Researcher: How does a small helical binder hold a site where greasy side chains lie right beside charged ones? The target is a DUF3168 domain-containing protein from Acinetobacter, and the binder has 66 residues.

Target sequence: MAISPIYKTLQQDPILLTLLGDRIFPNKAPLGTNTPYLVWQGLGSDPANNLDCSSKSENSSVQFVVWHKDIRKAEEIRLAASKVLEAAGFYYLGEHPDNEDEEAKLHGRGWDMNWWSQR

Starting binder: SEEARQERDVRDAIRTARALVDDDPELARRLRRAIYEHMKRKYPDNPRLIRRLREMLEREAEREAA

Predicted starting complex, target first:
Amino acid sequence: MAISPIYKTLQQDPILLTLLGDRIFPNKAPLGTNTPYLVWQGLGSDPANNLDCSSKSENSSVQFVVWHKDIRKAEEIRLAASKVLEAAGFYYLGEHPDNEDEEAKLHGRGWDMNWWSQR
Amino acid sequence: SEEARQERDVRDAIRTARALVDDDPELARRLRRAIYEHMKRKYPDNPRLIRRLREMLEREAEREAA
């Protein structure tokens, strides 16, 4: 449903493809996944309130998190990914507080975006 | 102008890659190749930009070797 546009869109960028490879996961990454990796999660969708009655569109909110051992690099990947997604029609909603995984010694940089789809 | 936008796109890619490679020469080489091939496909009508991009990437490689 939403997985194809995110995965496909991010892999079209040469920098993100080189850094992330296929490490773009829905919900949760497998244990032991090498950094950097990106996780995305759908937060729900709403029918478009301002569209005309003759069309059906869905407004979907999605959370993203980039995990890296270096917080500065996680931030650079977050910025690059958000720009690539914006160019593909996603809308930036806002940044989340910093995430940390103390046992794995990883930093997570998270943000939300929104996009429109047809049903 | 469209040519100015294309030049900014190339410069932004190089800046982003430089921020991300750390001291990993294999990653740096992979990123340089990936950027070159991508921009060559993206801007087939601007061979002067692609020539400049190749020159910029060669300078990046020389800087890394030092």
């Amino acid at each position: 449903m939403a997985i194809s546009p995110i995965y496909k869109t991010l892999q079209q960028d040469p920098i993100l493809l080189t850094l992330l490879g296929d490490r773009i996961f829905p919900n949760k990454a497998p244990l032991g996944t090498n950094t950097p990796y990106l996780v995305w999660q759908g937060l729900g969708s709403d029918p478009a309130n301002n569209l005309d009655c003759s069309s059906k569109s869905e407004n979907s909110s999605v959370q993203f998190v980039v995990w890296h051992k270096d917080i500065r690099k996680a931030e650079e990947i977050r910025l690059a990914a958000s720009k690539v997604l914006e160019a593909a029609g996603f809308y930036y909603l806002g940044e989340h507080p910093d995430n940390e995984d103390e046992e794995a010694k990883l930093h997570g940089r998270g943000w939300d975006m929104n996009w429109w789809s047809q049903r | 102008s469209e040519e100015a936008r294309q030049e900014r796109d190339v410069r932004d890619a190089i800046r982003t890659a430089r921020a991300l490679v750390d001291d990993d020469p294999e990653l740096a080489r992979r990123l340089r190749r990936a950027i070159y091939e991508h921009m060559k496909r993206k801007y087939p009508d601007n061979p002067r930009l692609i020539r400049r991009l190749r020159e910029m990437l060669e300078r990046e490689a020389e800087r890394e070797a030092a």

Modeller: It has to cover the hydrocarbon while leaving the charges a partner or access to water. The binder's first two helices face the target's Pro14, Ile15, Thr18, Leu19 and Ile77, while binder Arg15 and Asp22 form salt bridges with target Glu76 and Lys73. All structures and binding effects here are computed estimates, untested by experiment.

Researcher: Mutating the binder's arginine 15 to lysine, leucine 20 to phenylalanine and leucine 31 to arginine would impair predicted recognition. True?

Modeller: True, severely, and no reliable pose emerges. Besides altering the bridge to target Glu76, this variant enlarges Leu20, which sits against target Leu19, Lys73, Glu76 and Ile77, and puts a charge where Leu31 covers target Ile15 and Thr18. Any of these could be responsible.

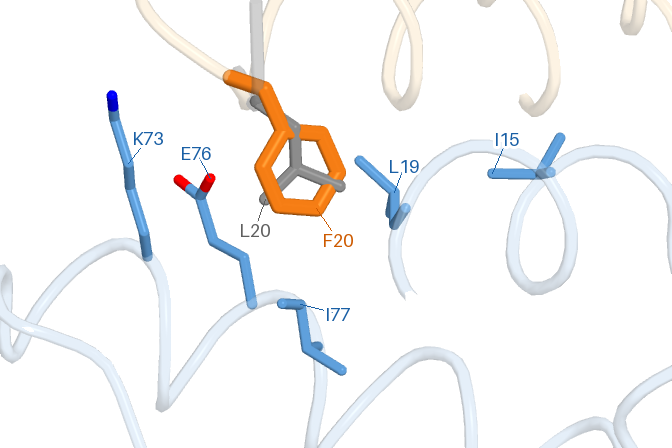
Leucine 20 to phenylalanine near target Leu19, Lys73, Glu76 and Ile77, with the old side chain gray, the new one orange and target residues blue. Dashes in these pictures mark polar contacts in a single prediction; the discussion ignores those that don't recur across predictions.

Researcher: Would alanine 13 to glutamate, threonine 16 to serine and arginine 30 to leucine tighten or loosen the modelled grip?

Modeller: Loosen it greatly, leaving the placement uncertain. Ala13 grazes target Ile15 and Thr16 rests on it, so the mutations add charge and remove a methyl beside a greasy residue. Leucine also cannot reproduce Arg30's hydrogen bond to the backbone of target Thr18.

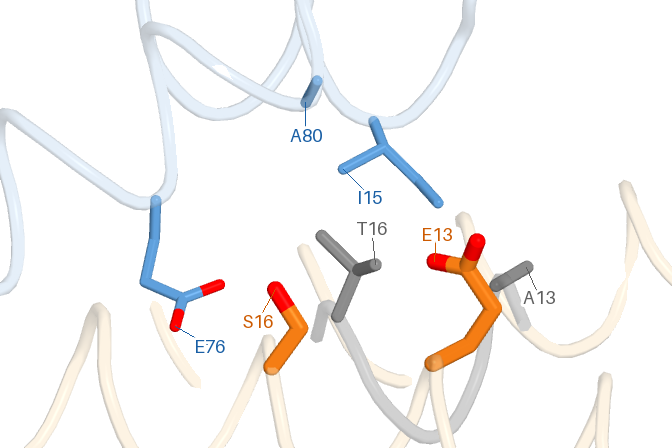
Threonine 16 to serine and alanine 13 to glutamate, with target Ile15, Glu76 and Ala80.

Researcher: If alanine 19 to valine, leucine 20 to glutamate and arginine 30 to lysine were the only differences, would predicted binding remain the same?

Modeller: No, it would fall steeply, with no dependable pose. Ala19 and Leu20 both touch target Glu76, so valine may crowd it and glutamate may repel it. Lysine may also miss Arg30's hydrogen bond.

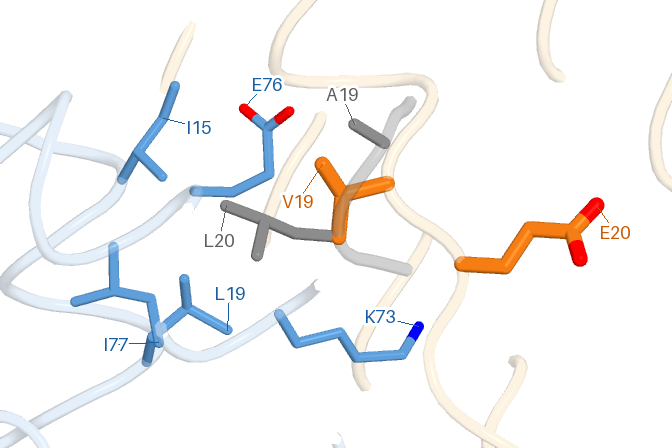
Leucine 20 to glutamate and alanine 19 to valine, overlaid on the earlier pose with target Leu19, Lys73, Glu76 and Ile77.

Researcher: Summarise the expected binding consequence of glutamine 6 to arginine.

Modeller: Greatly reduced binding, without a trustworthy pose. Gln6, in the first helix, has no steady target contact, so the contacts don't explain this. The starting design remains the current lead.

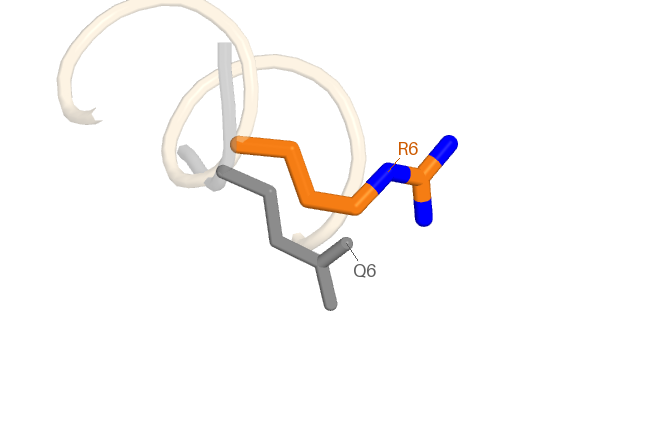
Glutamine 6 to arginine, overlaid on the earlier pose, with no target residue close enough to draw.

Researcher: Is the binder predicted to bind better with threonine 16 to leucine?

Modeller: Yes, far better, and this becomes the current lead. Threonine touches target Ile15, whereas leucine reaches target Leu19 and Glu76. I infer that the longer, nonpolar side chain fills the space between them better, and leucine also suits a helix.

Neighbouring contacts rearrange too. Binder Leu31 trades target Ile15 for Leu19, Arg15 adds packing against target Glu76, and His38 hydrogen-bonds to target Asp13. Binder Leu20 and Leu27 let go of target Glu76 and Leu19, respectively.

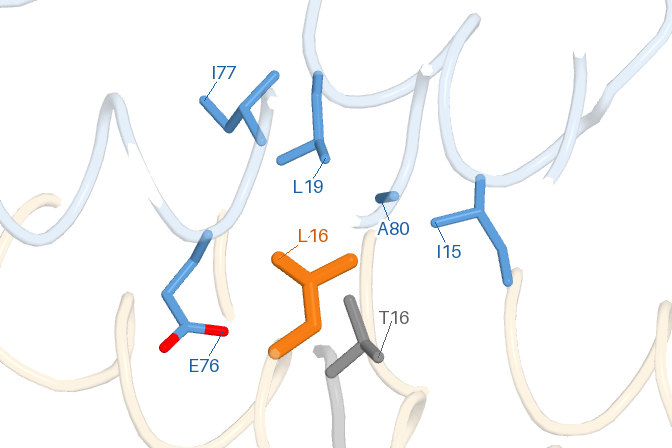
Threonine 16 to leucine, with target Ile15, Leu19, Glu76, Ile77 and Ala80.

Researcher: Consider aspartate 9 to glutamate, aspartate 12 to glutamate and glutamate 64 to alanine. Does that raise, lower or preserve predicted binding?

Modeller: Lowers it sharply. In the current lead, both aspartates form salt bridges with target Lys83. Glu9 loses contact and Glu12 only brushes it, suggesting that reach matters as well as charge. Binder His38 also loses target Asp13 and Ile15. Position 64, in the third helix, has no steady contact either way.

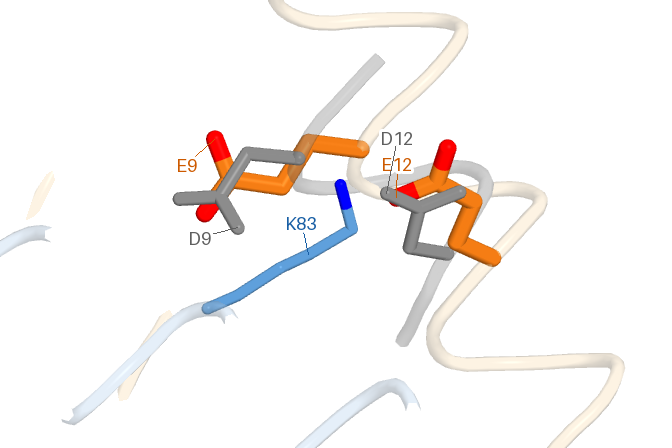
Aspartate 12 to glutamate and aspartate 9 to glutamate, with target Lys83.

Researcher: Arginine 8 to alanine, aspartate 23 to glycine and proline 44 to alanine would impair predicted recognition. True?

Modeller: True, it would be impaired. Of the three, only Asp23, in the loop after the first helix, has a steady contact, with target Lys73, and glycine loses it. Binder Leu16 also slips off target Leu19, and His38 loses its hydrogen bond. This variant alone can't assign the blame.

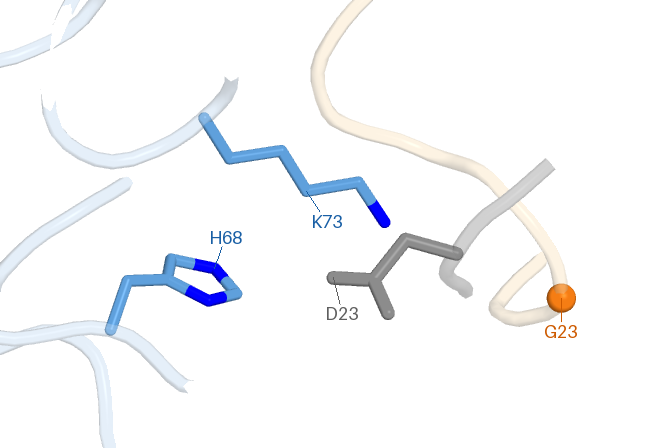
Aspartate 23 to glycine, with target His68 and Lys73.

Researcher: Would aspartate 9 to glutamine, arginine 15 to histidine and leucine 31 to valine tighten or loosen the modelled grip?

Modeller: Loosen it badly, and no convincing pose remains. Glutamine lacks the charge for target Lys83, histidine is a short, mostly neutral partner for target Glu76, and valine may fall short of target Leu19.

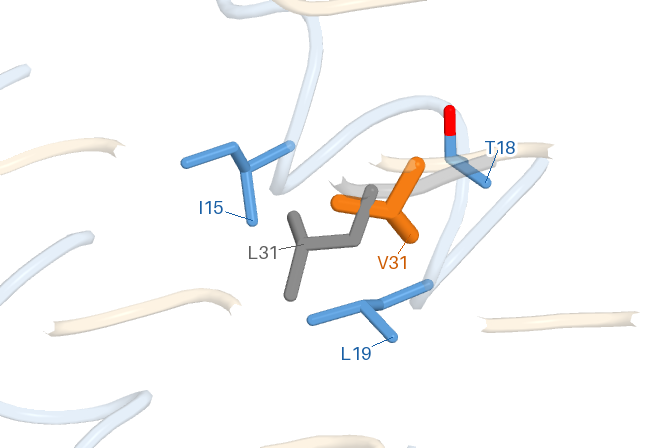
Leucine 31 to valine, with target Ile15, Thr18 and Leu19.

Researcher: With only leucine 20 to lysine, arginine 30 to lysine and histidine 38 to arginine, would predicted binding remain the same?

Modeller: No, it would drop heavily, with the pose unresolved. Lysine replaces a leucine lying against target Leu19 and Lys73, possibly setting like charges together. Arg30's packing against target Thr18 and His38's fit at target Asp13, Pro14 and Ile15 are also at stake.

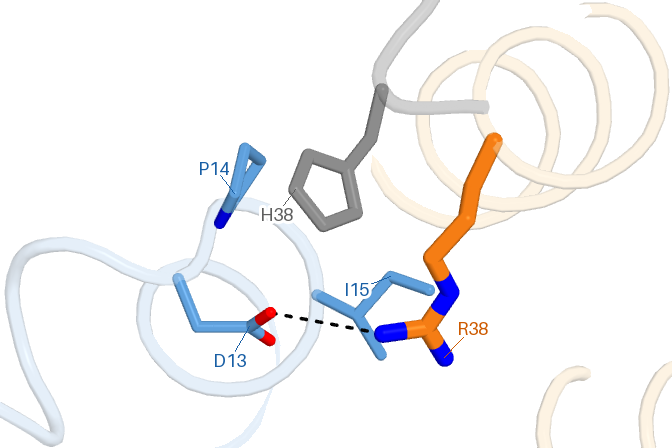
Histidine 38 to arginine, with target Asp13, Pro14 and Ile15.

Researcher: Summarise the expected binding consequence of arginine 15 to lysine, aspartate 23 to tyrosine and arginine 30 to threonine.

Modeller: Much reduced binding, and no settled pose. Lysine keeps the charge but lacks arginine's broad, flat tip for target Glu76. Tyrosine adds bulk beside target Lys73, and threonine may not reach target Thr18. Their shares can't be separated.

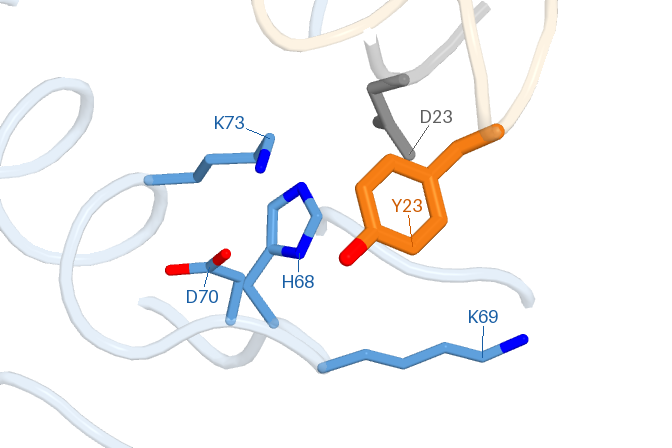
Aspartate 23 to tyrosine, with target His68, Lys69, Asp70 and Lys73.

Researcher: Is binding predicted to be better with leucine 16 to glutamate, alanine 34 to valine and isoleucine 35 to glutamate?

Modeller: No, far worse, with no credible placement. Leu16 covers target Leu19 and Glu76, and Ile35 covers target Ile15, so the acids would probably shed water without finding positive partners. Valine also adds bulk where Ala34 skims target Pro14, Ile15 and Thr18.

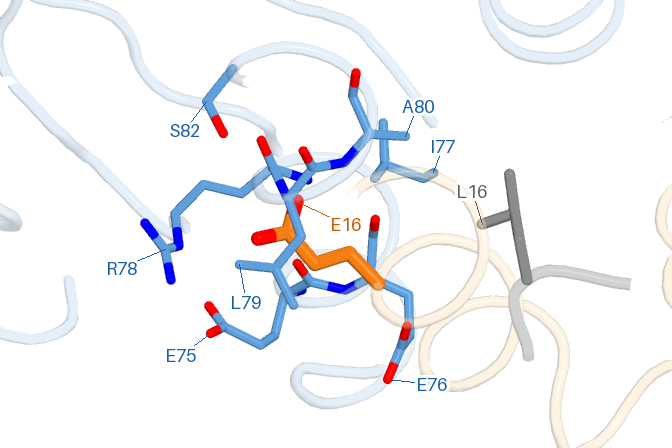
Leucine 16 to glutamate, overlaid on the earlier pose with target Glu76, Ile77, Leu79 and Ala80.

Researcher: Consider leucine 31 to lysine. Does it raise, lower or preserve predicted binding?

Modeller: Lowers it drastically, and the pose becomes unreliable. This lone mutation puts a charge where the second helix meets target Leu19. The spot appears to need a full-sized hydrophobic side chain, which also fits the variants containing arginine or valine there.

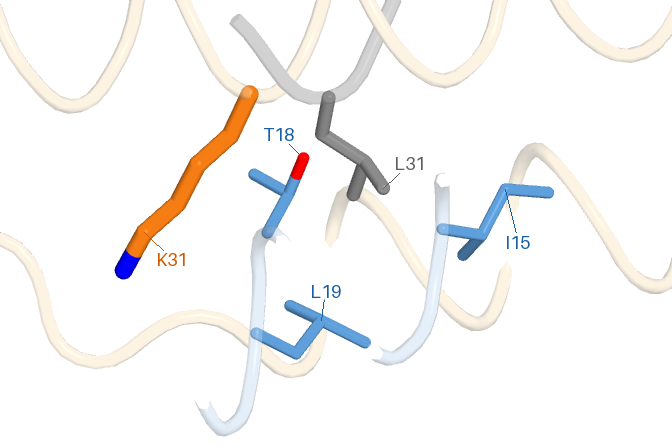
Leucine 31 to lysine, with target Ile15, Thr18 and Leu19.

Researcher: Aspartate 9 to asparagine would impair predicted recognition. True?

Modeller: True, and by a lot. Asparagine keeps nearly the same shape but has no charge, and the bridge to target Lys83 disappears, along with binder His38's hydrogen bond. Taken with the glutamate and glutamine variants, this suggests that position 9 needs a short acid.

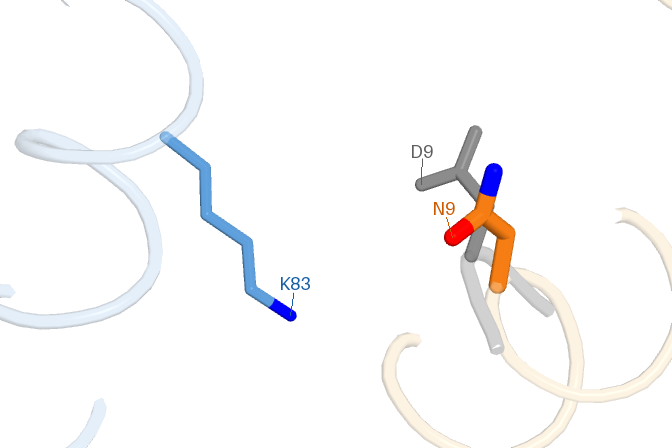
Aspartate 9 to asparagine, with target Lys83.

Researcher: Would proline 44 to alanine by itself tighten or loosen the modelled grip?

Modeller: Neither, likely, so the current lead stays. This loop position has no steady target contact before or after. Binder His38 again loses its hydrogen bond to target Asp13, which suggests that bond is dispensable.

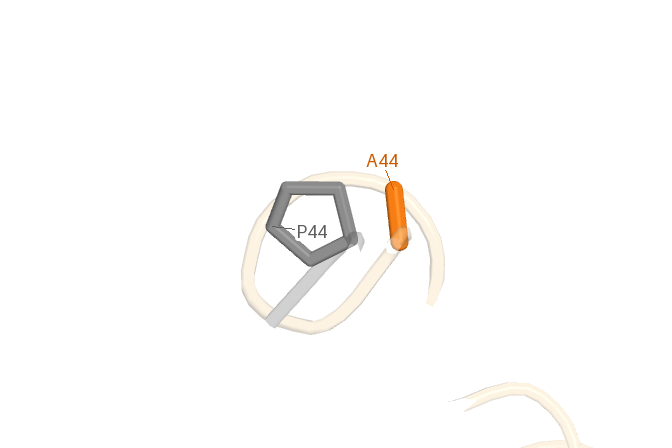
Proline 44 to alanine, with no target residue close enough to draw.

Researcher: If aspartate 23 to glycine, glutamate 64 to alanine and alanine 66 to glutamine were the only differences, would predicted binding remain the same?

Modeller: No, it would increase, and all three join Leu16 in the current lead. Gly23 keeps only a glancing contact with target Lys73, but binder Asp22 gains a backbone hydrogen bond to that lysine. His38's hydrogen bond goes, and positions 64 and 66 have no steady contacts. Glycine may let the loop settle differently, but it also appears in an earlier variant that fares worse, so it can't take sole credit.

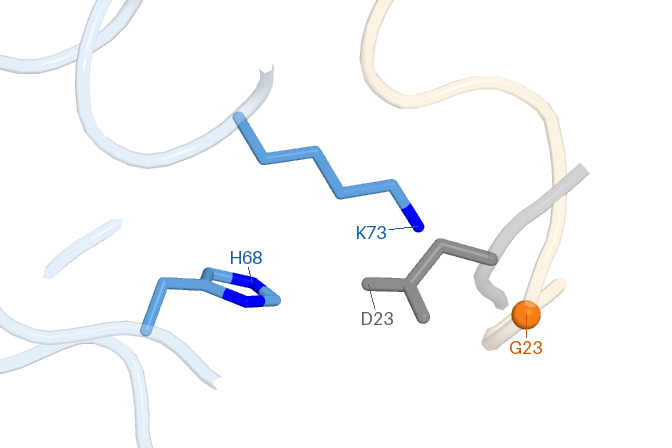
Aspartate 23 to glycine, with target His68 and Lys73.

Researcher: Summarise the expected binding consequence of glutamine 6 to arginine, glutamate 26 to aspartate and asparagine 46 to aspartate.

Modeller: Strongly reduced binding. None of these positions steadily touches the target, yet binder Leu16 loses target Leu19, while binder Leu20 and Ala34 pick up target Ile77 and Pro14. Arg6 is a suspect, given its effect alone on the starting design.

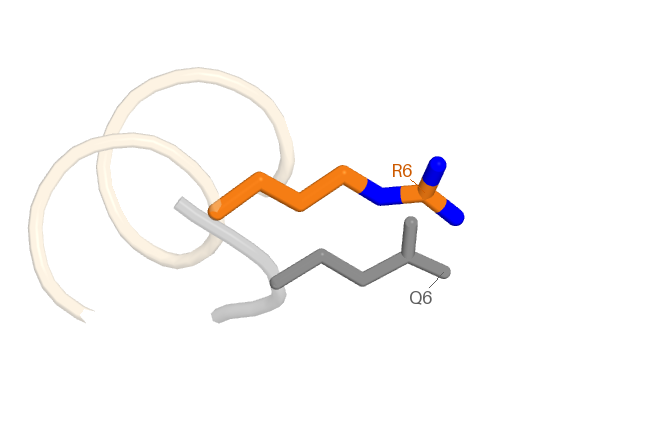
Glutamine 6 to arginine, with no target residue within drawing range.

Researcher: Is binding predicted to be better with isoleucine 14 to valine, glutamate 26 to aspartate and asparagine 46 to aspartate?

Modeller: No, much worse. These positions also lack steady contacts, but the same packing shift appears. In addition, binder Asp9 loses its bridge to target Lys83, and Asp22 its backbone hydrogen bond to target Lys73. The effect seems indirect.

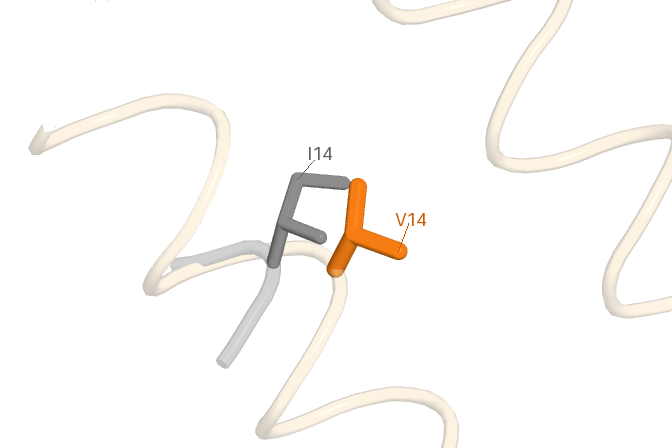
Isoleucine 14 to valine, with no target residue close enough to draw.

Researcher: Consider glutamine 6 to arginine, isoleucine 14 to valine and glutamate 26 to aspartate. Does that raise, lower or preserve predicted binding?

Modeller: Lowers it greatly, leaving no dependable pose. Aspartate is poorer than glutamate in a helix, which might matter at position 26, but no direct target contact accounts for the result.

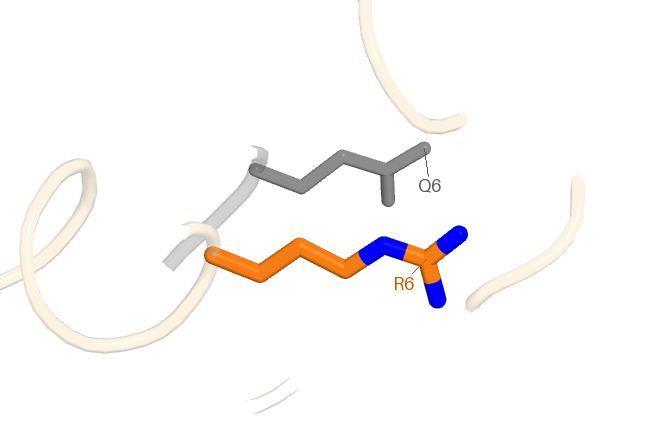
Glutamine 6 to arginine, with no target residue near enough to show.

Researcher: Isoleucine 14 to valine alone would impair predicted recognition. True?

Modeller: True, markedly. Neither side chain steadily touches the target. Still, binder Arg15 loses its packing against target Glu76, Asp22 loses its salt bridge to target Lys73, and Leu31 replaces Leu27 on target Thr18. Ile14 may support the binder's own fold, so that removing one carbon shifts the residues facing the target.

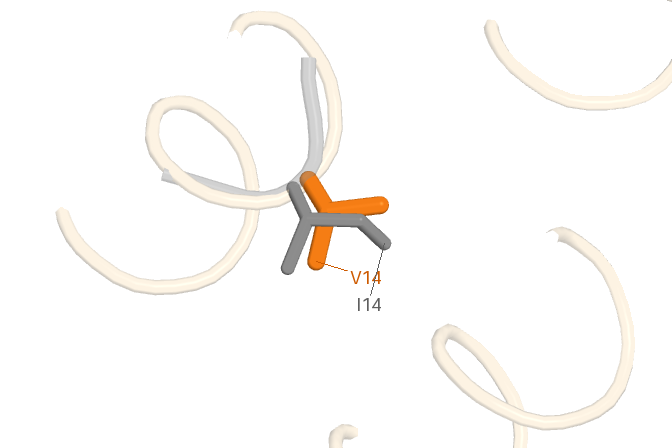
Isoleucine 14 to valine, with no target residue within drawing range.

Researcher: Which design is best overall?

Modeller: The one with threonine 16 to leucine, aspartate 23 to glycine, glutamate 64 to alanine and alanine 66 to glutamine. It is predicted to bind far better than the starting design, with a confidently modelled interface.

Final binder: SEEARQERDVRDAIRLARALVDGDPELARRLRRAIYEHMKRKYPDNPRLIRRLREMLEREAERAAQ

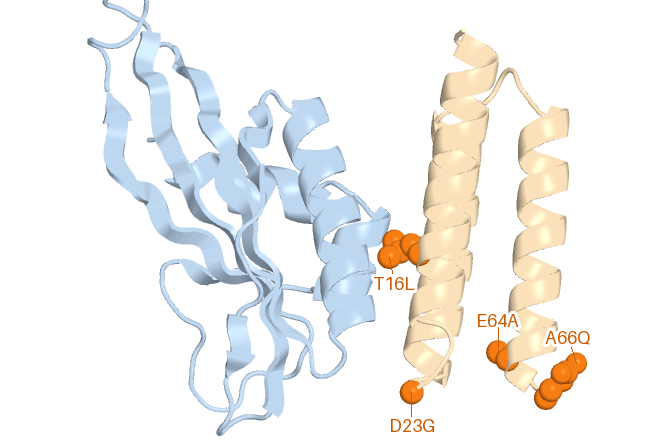
The final complex, with the target pale blue, the binder pale orange and side chains that differ from the start as orange spheres.

Researcher: What does this target want from a binder?

Modeller: The predictions favor a hydrophobic centre, with binder Leu16, Leu20 and Leu31 around target Leu19. Binder Ile35 and His38 cover target Ile15, and Leu27 and Arg30 lie against target Thr18. Around that centre they favor matched charges: binder Asp9 and Asp12 for target Lys83, Arg15 for target Glu76, and Asp22 for target Lys73.

Single mutations support Leu16, Leu31 and Asp9 most directly, while the other contacts rest on combined mutations or the modelled structure. The predictions argue against charges in the hydrophobic centre and against neutralising or lengthening Asp9. They also favor keeping binder Gln6 and Ile14, although neither steadily touches the target.